Side-chain chemistry of a minibinder against Hfx-Cass5

A surface that mixes exposed nonpolar groups with charged ones poses a chemical problem: a binder must cover the former without stripping water from the latter and leaving them unpaired. On the Integron Cassette Protein Hfx-Cass5 domain-containing protein from unclassified Colwellia, the site considered here placed aromatic and aliphatic side chains among acidic and basic ones, across helices and neighbouring loops.

Target sequence: MKVIEKVEILENDQLIVVLASGGKPDYQYIYREAAEVNWDDELKAFKSPAPREWCHSDWFHHIVKVAKNISINLVLNNDTTWVNISNNVKEQILVGRNT

Starting 85-residue minibinder: MSEEELEREKKLREELEREMEEYYRKVMESNASEEEKEYVRELRRNAVFLIKLLANDPDFYSESMRRWQFRKIRELIRKMKEVSQ

The predicted pose of the binder on its target:
Amino acid sequence: MKVIEKVEILENDQLIVVLASGGKPDYQYIYREAAEVNWDDELKAFKSPAPREWCHSDWFHHIVKVAKNISINLVLNNDTTWVNISNNVKEQILVGRNT
Amino acid sequence: MSEEELEREKKLREELEREMEEYYRKVMESNASEEEKEYVRELRRNAVFLIKLLANDPDFYSESMRRWQFRKIRELIRKMKEVSQ
């Protein structure tokens, strides 16, 4: 289980999912071309491309699903920081979590 | 997803998997360099990952998200085909 420290939309419209500093994910990057989800070691975050056909909440759920398929269970909590995330996008992210 | 959509997508995934395996086998049985073979192994791993992702939870992704993923699978297979030529 890896706690999500921050969810942020960058100026270039990429979504990042930052992990808490206490854990580095032990995963392989061999699916980067397929999933278009990358790990940024400087940001300590999973990173999407700028969405074109998908919205940011879609990319969030995709990142969680991709991580889960490589045995990384990403979780939100009450301490999660939301940066440049509208209330609508946050709500969409939180609703999809229950499905 | 309707039962009809689920069955149609299952058949599509199976067809893509068969096509993928055909090109994979052609490259592995060819005089391709070890670099080319390793590239094709990576392409196959990526395509298999997406096929399994779509199969394991078909209601997780929206229609547009599934369409994007099928397009990615086809792109990976096309790259394998290019090496096999």

Structures and outcomes alike came from a structure prediction model and its assessment of the interface, with nothing measured in a laboratory.

Initially, the binder's second helix lay against target residues including Ile30, Tyr31, Ala34 and Val66. The following loop met target His61, His62 and Lys65, and the third helix covered target Trp54 and nearby acidic residues. A script chose the mutations, and each candidate was compared with the parent sequence, the best design up to that point.

1. The pair N46T and D57Q was predicted to be harmful. In the parent sequence, Asn46 of helix 2 hydrogen-bonded to the backbone of target Ile30 and Ala34, while Asp57 in the loop formed a salt bridge with target Lys65. Threonine has a shorter reach and glutamine no charge, but the candidate could not be placed reliably, and neither mutation could be blamed alone.

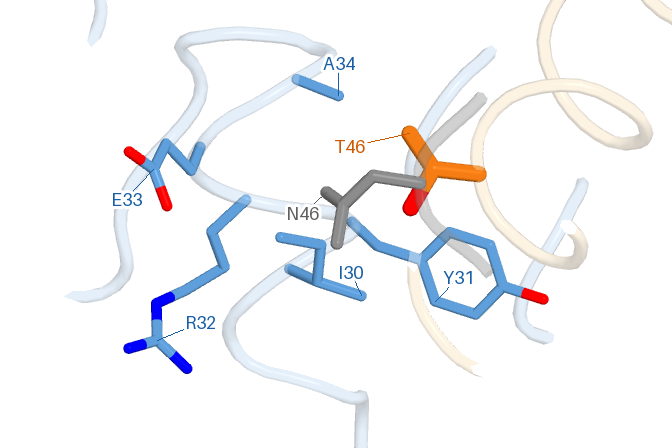
N46T beside target Ile30 and Ala34, with the old side chain gray, the new one orange and target residues blue. The close-ups each come from a single predicted structure, whose polar contacts are dashed; the text counts only contacts that most of the models share.

2. With F49K and M65V, the binder was predicted to bind far more weakly. Its Phe49, in helix 2, had rested against target Tyr31, Val66 and Asn69, and its Met65, in helix 3, against target Trp54 and Asp58. No dependable arrangement emerged, though a charge in largely nonpolar surroundings was one plausible cost.

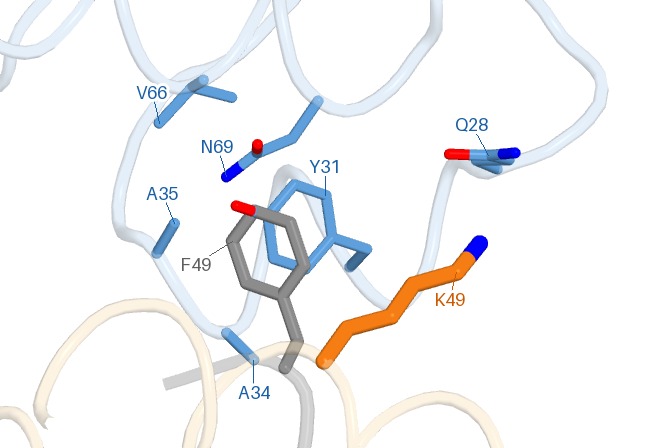
F49K among target Tyr31, Val66 and Asn69.

3. Combining N46F with D57E was expected to hurt. Glutamate preserved the loop's charge, but phenylalanine could not reproduce the asparagine side chain's hydrogen bonds to the target backbone. The modelled complex was too uncertain to show what mattered.

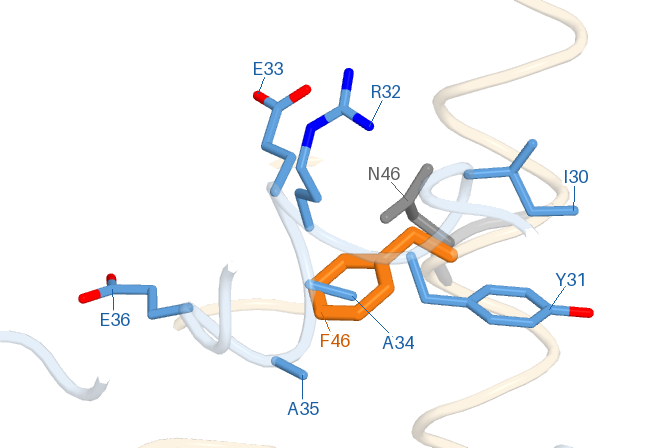
N46F, laid onto the parent's pose, near target Ile30, Glu33 and Ala34.

4. R45A and L50V, both in helix 2, were together predicted to be helpful. Binder Arg45 had leaned on target Ile30, which alanine only grazed, and valine retained leucine's contact with target Ala34. Binder Leu53 gained target Val66 and Asn69 as partners, while binder Asp57 lost its salt bridge. Smaller side chains may have let the helix settle more favourably. This candidate became the parent sequence.

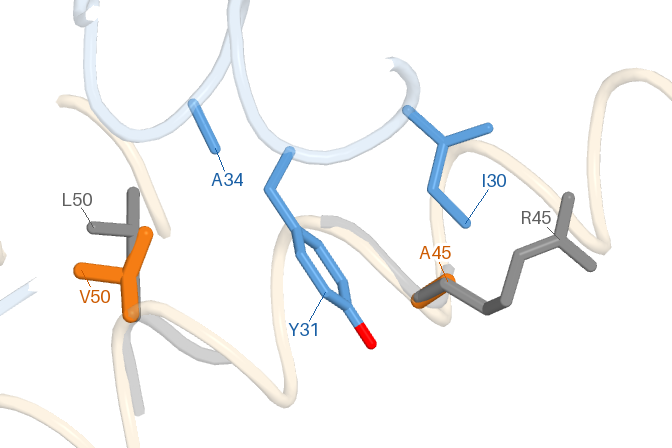
R45A and L50V facing target Ile30, Tyr31 and Ala34.

5. The candidate carrying M65N and W68F was predicted to bind much more weakly. Both original helix 3 residues had touched target Trp54, with Met65 also reaching target Asp58 and Trp68 target Glu36. A polar amide and a smaller ring probably covered this region less well, although no reliable complex was available to confirm it.

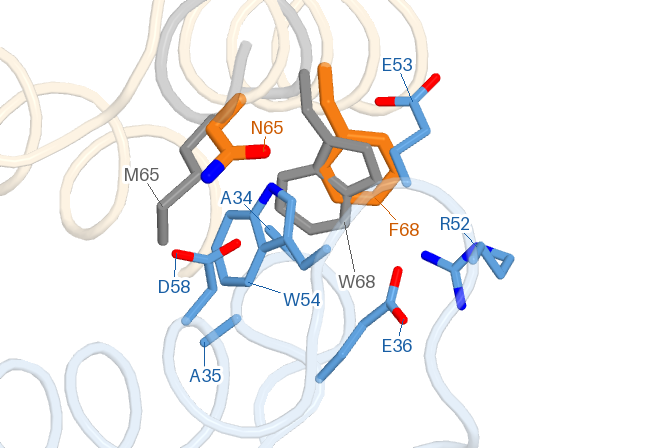
W68F and M65N around target Glu36, Trp54 and Asp58.

6. F49E alone was predicted to be harmful. The binder's ring had by now contacted target Tyr31, Val66, Asn69 and Ile70. The candidate's placement was uncertain, but removing water from a carboxylate in this uncharged patch would be expected to cost energy.

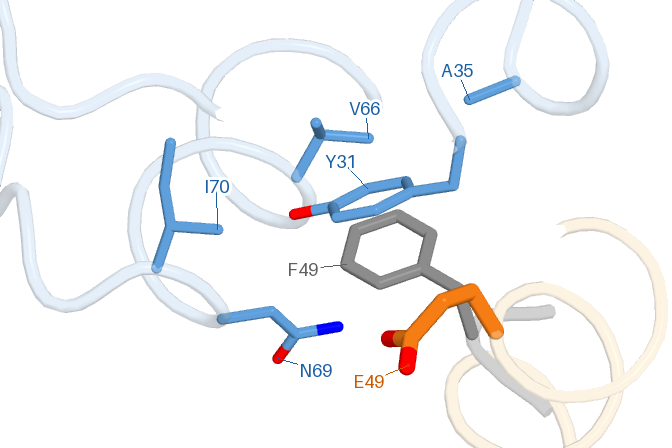
F49E among target Tyr31, Val66, Asn69 and Ile70.

7. On its own, M65V was expected to hurt. Valine still touched target Trp54 and Asp58, and binder Leu53 gained a backbone hydrogen bond to target Lys65, so the contacts did not explain the decline. A short, branched residue may have fitted less closely than flexible methionine.

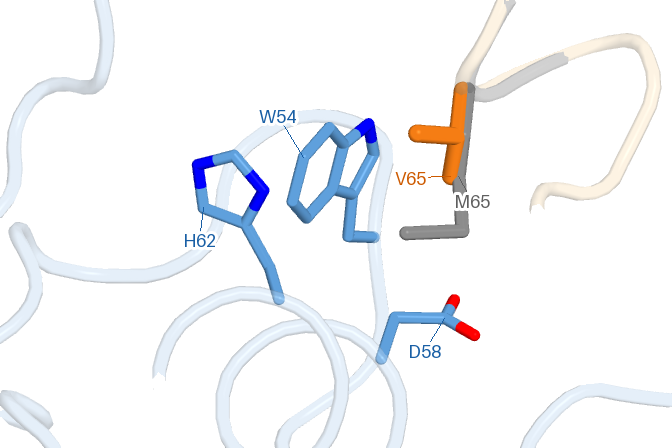
M65V near target Trp54, Asp58 and His62.

8. The F49L candidate was predicted to bind more weakly. Leucine kept contact with target Tyr31 and Asn69 but no longer reached target Val66 or Ile70. Nonpolar character alone therefore seemed insufficient without the span of the ring.

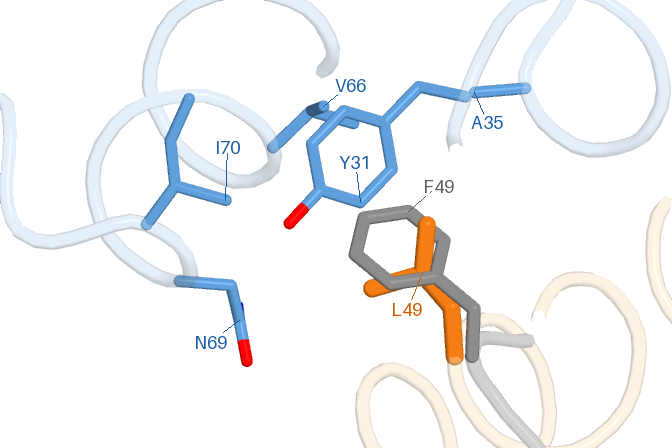
F49L beside target Tyr31, Val66, Asn69 and Ile70.

9. Together, F49Q and S64A were predicted to be harmful. Glutamine touched target Tyr31 and hydrogen-bonded to target Asn69, but gave up target Val66 and Ile70. In helix 3, alanine only brushed target Trp54, as serine had. The lost nonpolar packing probably outweighed both the new bond and a restored salt bridge between binder Asp57 and target Lys65.

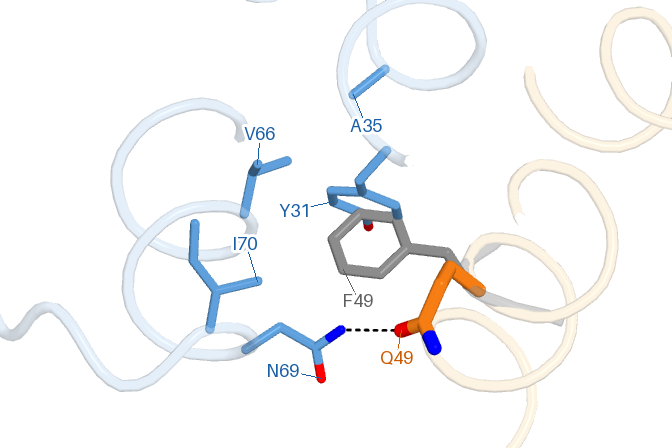
F49Q with target Tyr31, Val66, Asn69 and Ile70.

10. V50I with M65F was expected to hurt. Isoleucine remained on target Ala34, while phenylalanine kept target Trp54 but exchanged target Asp58 for Trp59 and His62. Binder Glu42 also reached target Ile30, and binder Ser64 hydrogen-bonded to target Trp54. These added contacts left the decline unexplained.

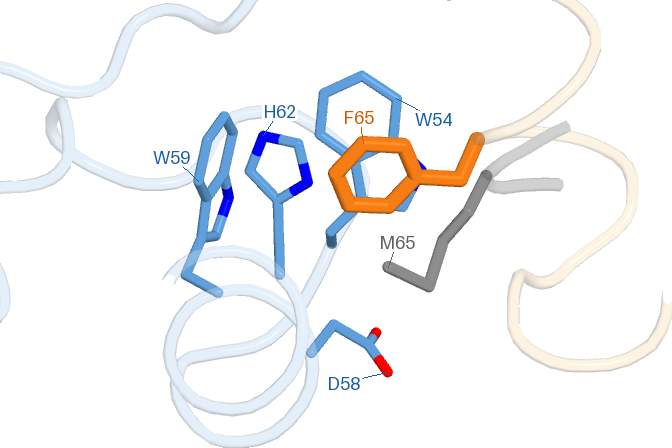
M65F among target Trp54, Asp58, Trp59 and His62.

11. With Q69L in helix 3, the binder was predicted to bind far more tightly. Glutamine had only skimmed target Trp54 and His62, and leucine skimmed just the latter, so direct contact explained little. Elsewhere, binder Ala45 settled onto target Ile30, binder Leu53 gained a backbone hydrogen bond to target Lys65, and binder Trp68 hydrogen-bonded to target Glu53. Replacing a poorly satisfied amide may have improved the seating of both helices. The mutation was carried forward.

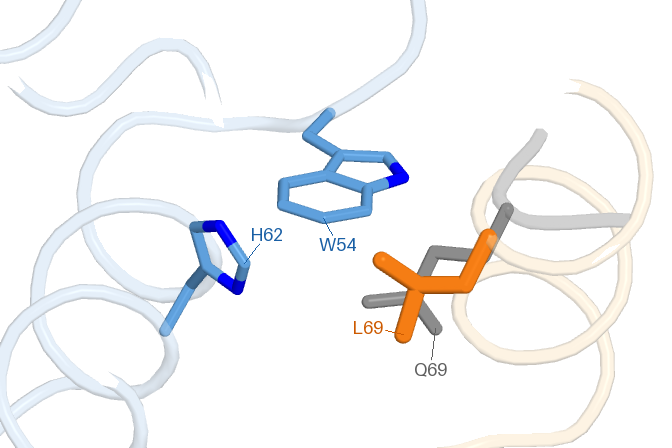
Q69L near target Trp54 and His62.

12. N46Y and Y61S were jointly predicted to be very harmful. The new tyrosine lay on target Ile30, Glu33 and Ala34 without asparagine's hydrogen bonds. In the binder's loop, Tyr61 had packed against target His62 and Lys65 and hydrogen-bonded to the histidine; serine offered only a hydrogen bond to the lysine. Binder Trp68 also lost target Glu53 and Trp59, suggesting a wider disturbance that either mutation could have caused.

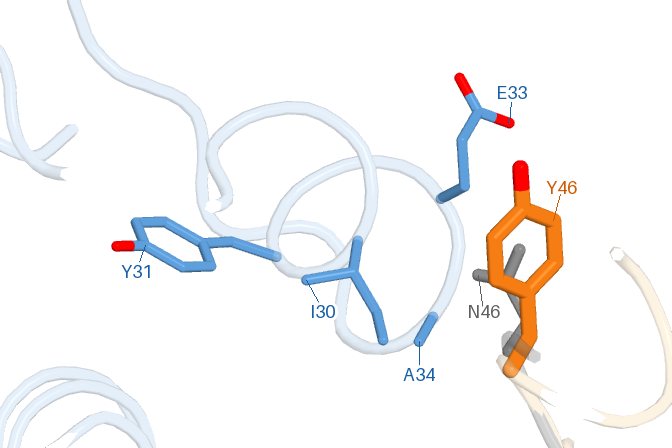
N46Y against target Ile30, Glu33 and Ala34.

13. The mutation S64R was expected to help. Whereas serine had scarcely reached target Trp54, the long, positive arginine formed a salt bridge with target Asp58. This pairing plausibly accounted for the gain, and Arg64 entered the parent sequence.

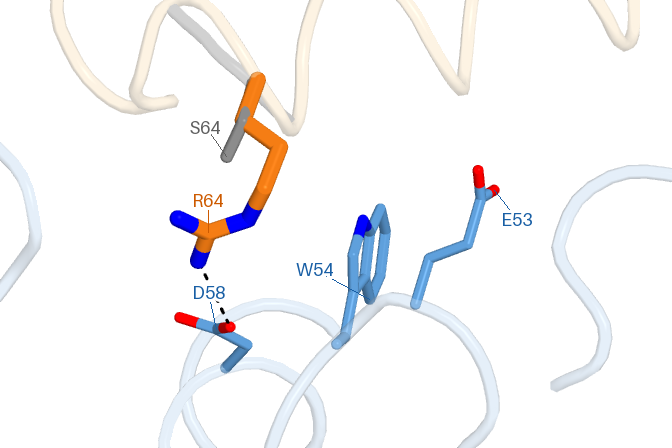
S64R beside target Glu53, Trp54 and Asp58.

14. L76F, in helix 3, was predicted to be harmless but to bring no clear gain. Phenylalanine turned a marginal approach to target Ala34 into packing, yet that alanine lost a hydrogen bond from binder Asn46 and contact with binder Lys72. These and other exchanges apparently cancelled, and the parent sequence was retained.

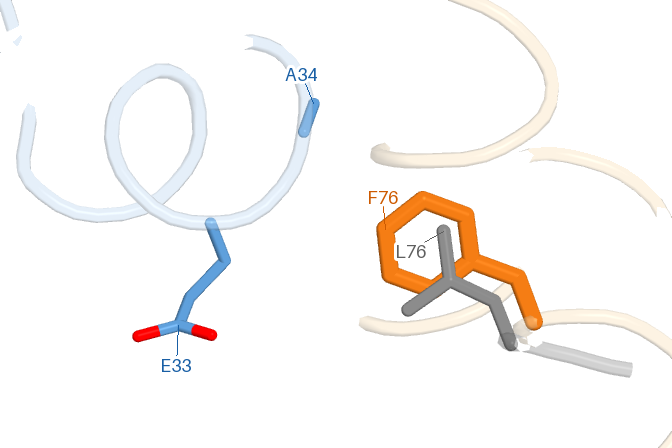
L76F next to target Glu33 and Ala34.

15. Pairing L53I with R71H was expected to hurt greatly. In helix 2, isoleucine preserved leucine's packing against target Lys65, Val66 and Asn69 but lost the backbone hydrogen bond to the lysine. In helix 3, the shorter, mostly neutral histidine lost arginine's salt bridge with target Glu53 and found no lasting partner. Either loss could have dominated.

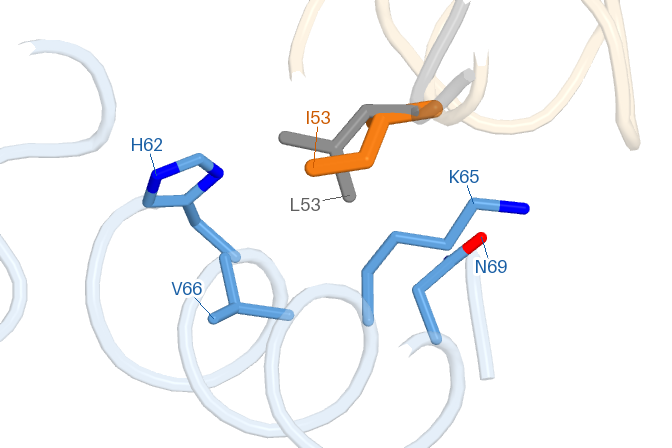
L53I alongside target Lys65, Val66 and Asn69.

16. The loop mutations F60Y and Y61E were predicted to be harmful in combination. Binder Tyr60 kept phenylalanine's contacts with target His61, Lys65 and Arg97 and added target Val64. Glutamate formed a salt bridge with target Lys65 but abandoned target His62. As in candidate 12, new polar contacts may not have compensated for removing binder Tyr61, though neither candidate isolated that change.

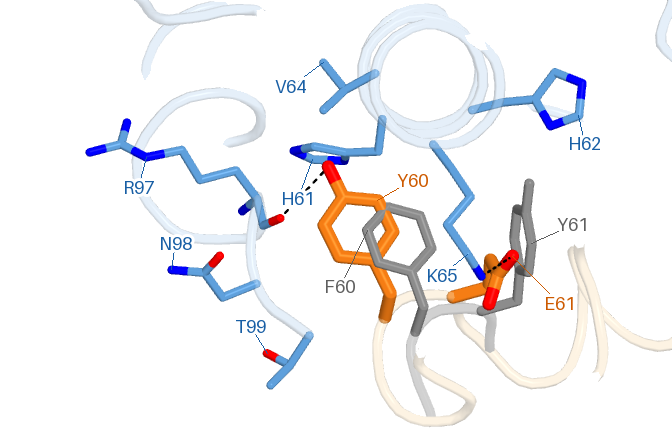
F60Y and Y61E near target His61, His62, Val64, Lys65 and Arg97.

17. With N46L and L76F, the binder was predicted to bind more tightly. Leucine gave up the hydrogen bond to the backbone of target Ala34 and packed against target Ile30, Glu33 and Ala34. Phenylalanine also covered that alanine, and binder Glu42 gained packing and a hydrogen bond with target Tyr29. Since L76F alone had made little difference to the same parent sequence, the gain probably required Leu46, by itself or with the ring. Both mutations were kept.

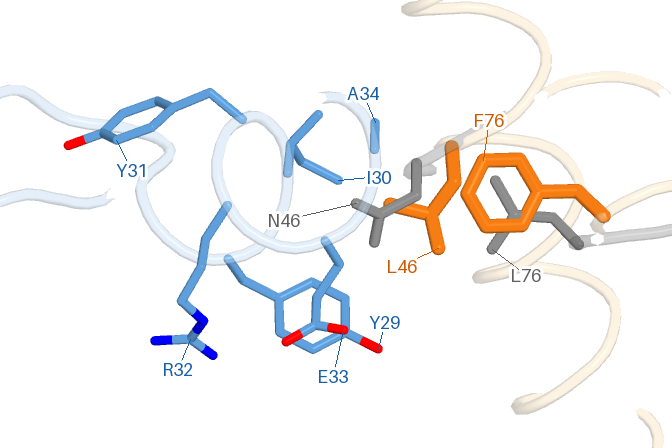
N46L and L76F around target Tyr29, Ile30, Glu33 and Ala34.

18. M65Y was predicted to be strongly harmful. Tyrosine retained methionine's contacts with target Trp54 and Asp58 and hydrogen-bonded to the aspartate, but binder Arg64 lost its salt bridge to that same residue. The rigid, bulky ring may have displaced a more valuable partner.

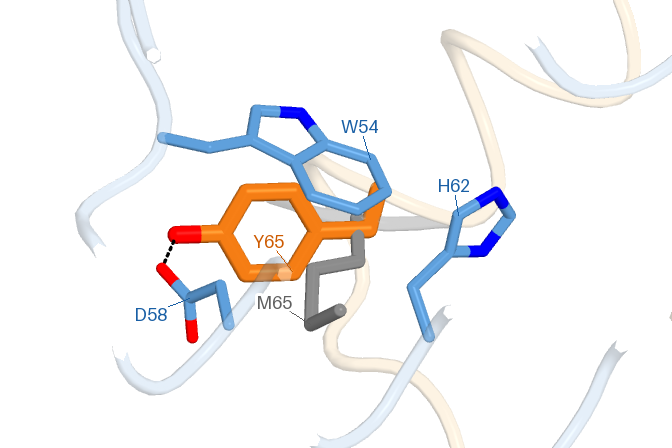
M65Y beside target Trp54, Asp58 and His62.

19. Introduced into the current parent sequence, F49L was expected to hurt severely. Phenylalanine had spanned target Ile30, Tyr31 and Ala34 on one side and target Val66, Asn69 and Ile70 on the other. Leucine held only the first group, again suggesting that it was too small to bridge the patch.

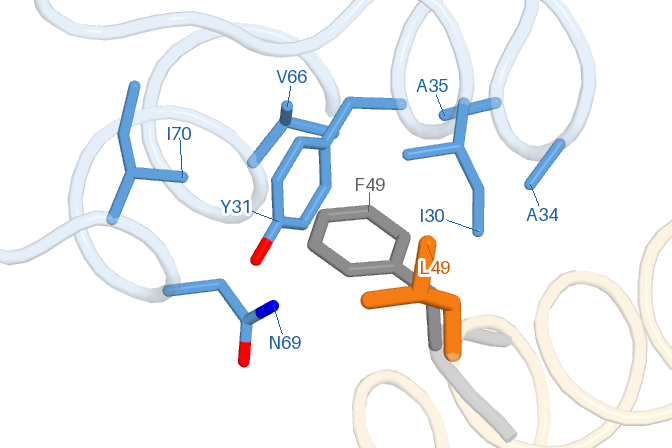
F49L among target Ile30, Tyr31, Ala34, Val66, Asn69 and Ile70.

The best design overall was candidate 17, carrying R45A, N46L, L50V, S64R, Q69L and L76F. Its interface was modelled with confidence, and it was predicted to bind far more tightly than the starting design.

Final sequence: MSEEELEREKKLREELEREMEEYYRKVMESNASEEEKEYVRELRALAVFVIKLLANDPDFYSERMRRWLFRKIREFIRKMKEVSQ

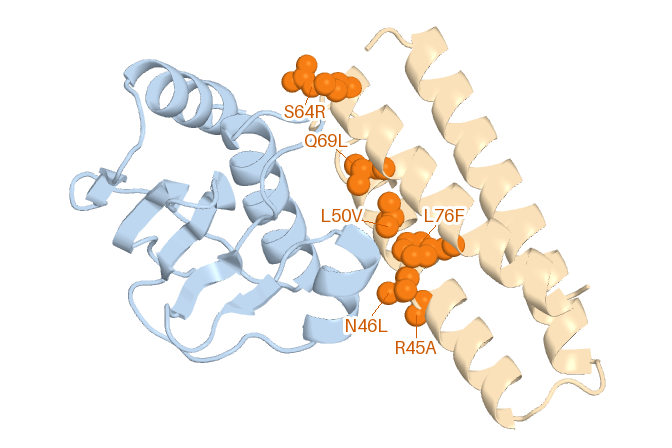
The final complex, with the target pale blue, the binder pale orange and side chains that differ from the start as orange spheres.

The predictions favoured a closely fitted nonpolar centre bordered by complementary charges. Binder position 49 was best served by phenylalanine, bridging target Tyr31 and Val66, and position 65 by flexible methionine against target Trp54 and Asp58. Leucine in place of glutamine at binder position 69 gave a large predicted gain despite little direct contact. Around target Ile30 and Ala34, the preferred binder combination was small Ala45 and Val50 with nonpolar Leu46 and Phe76, although these were adopted in pairs.

At the acidic border, the models favoured long basic side chains: binder Arg64 paired with target Asp58, binder Arg71 with target Glu53, and binder Lys72 with target Glu36. Only the first was tested alone. Binder Leu53 against target Lys65, binder Tyr61 against target His62 and binder Trp68 against target Trp54 also appeared worth preserving, on the weaker evidence of double mutations. The predictions argued against smaller, polar or charged replacements for binder Phe49, against short or aromatic replacements for binder Met65, and against assuming that an added hydrogen bond would repay lost packing or a broken salt bridge.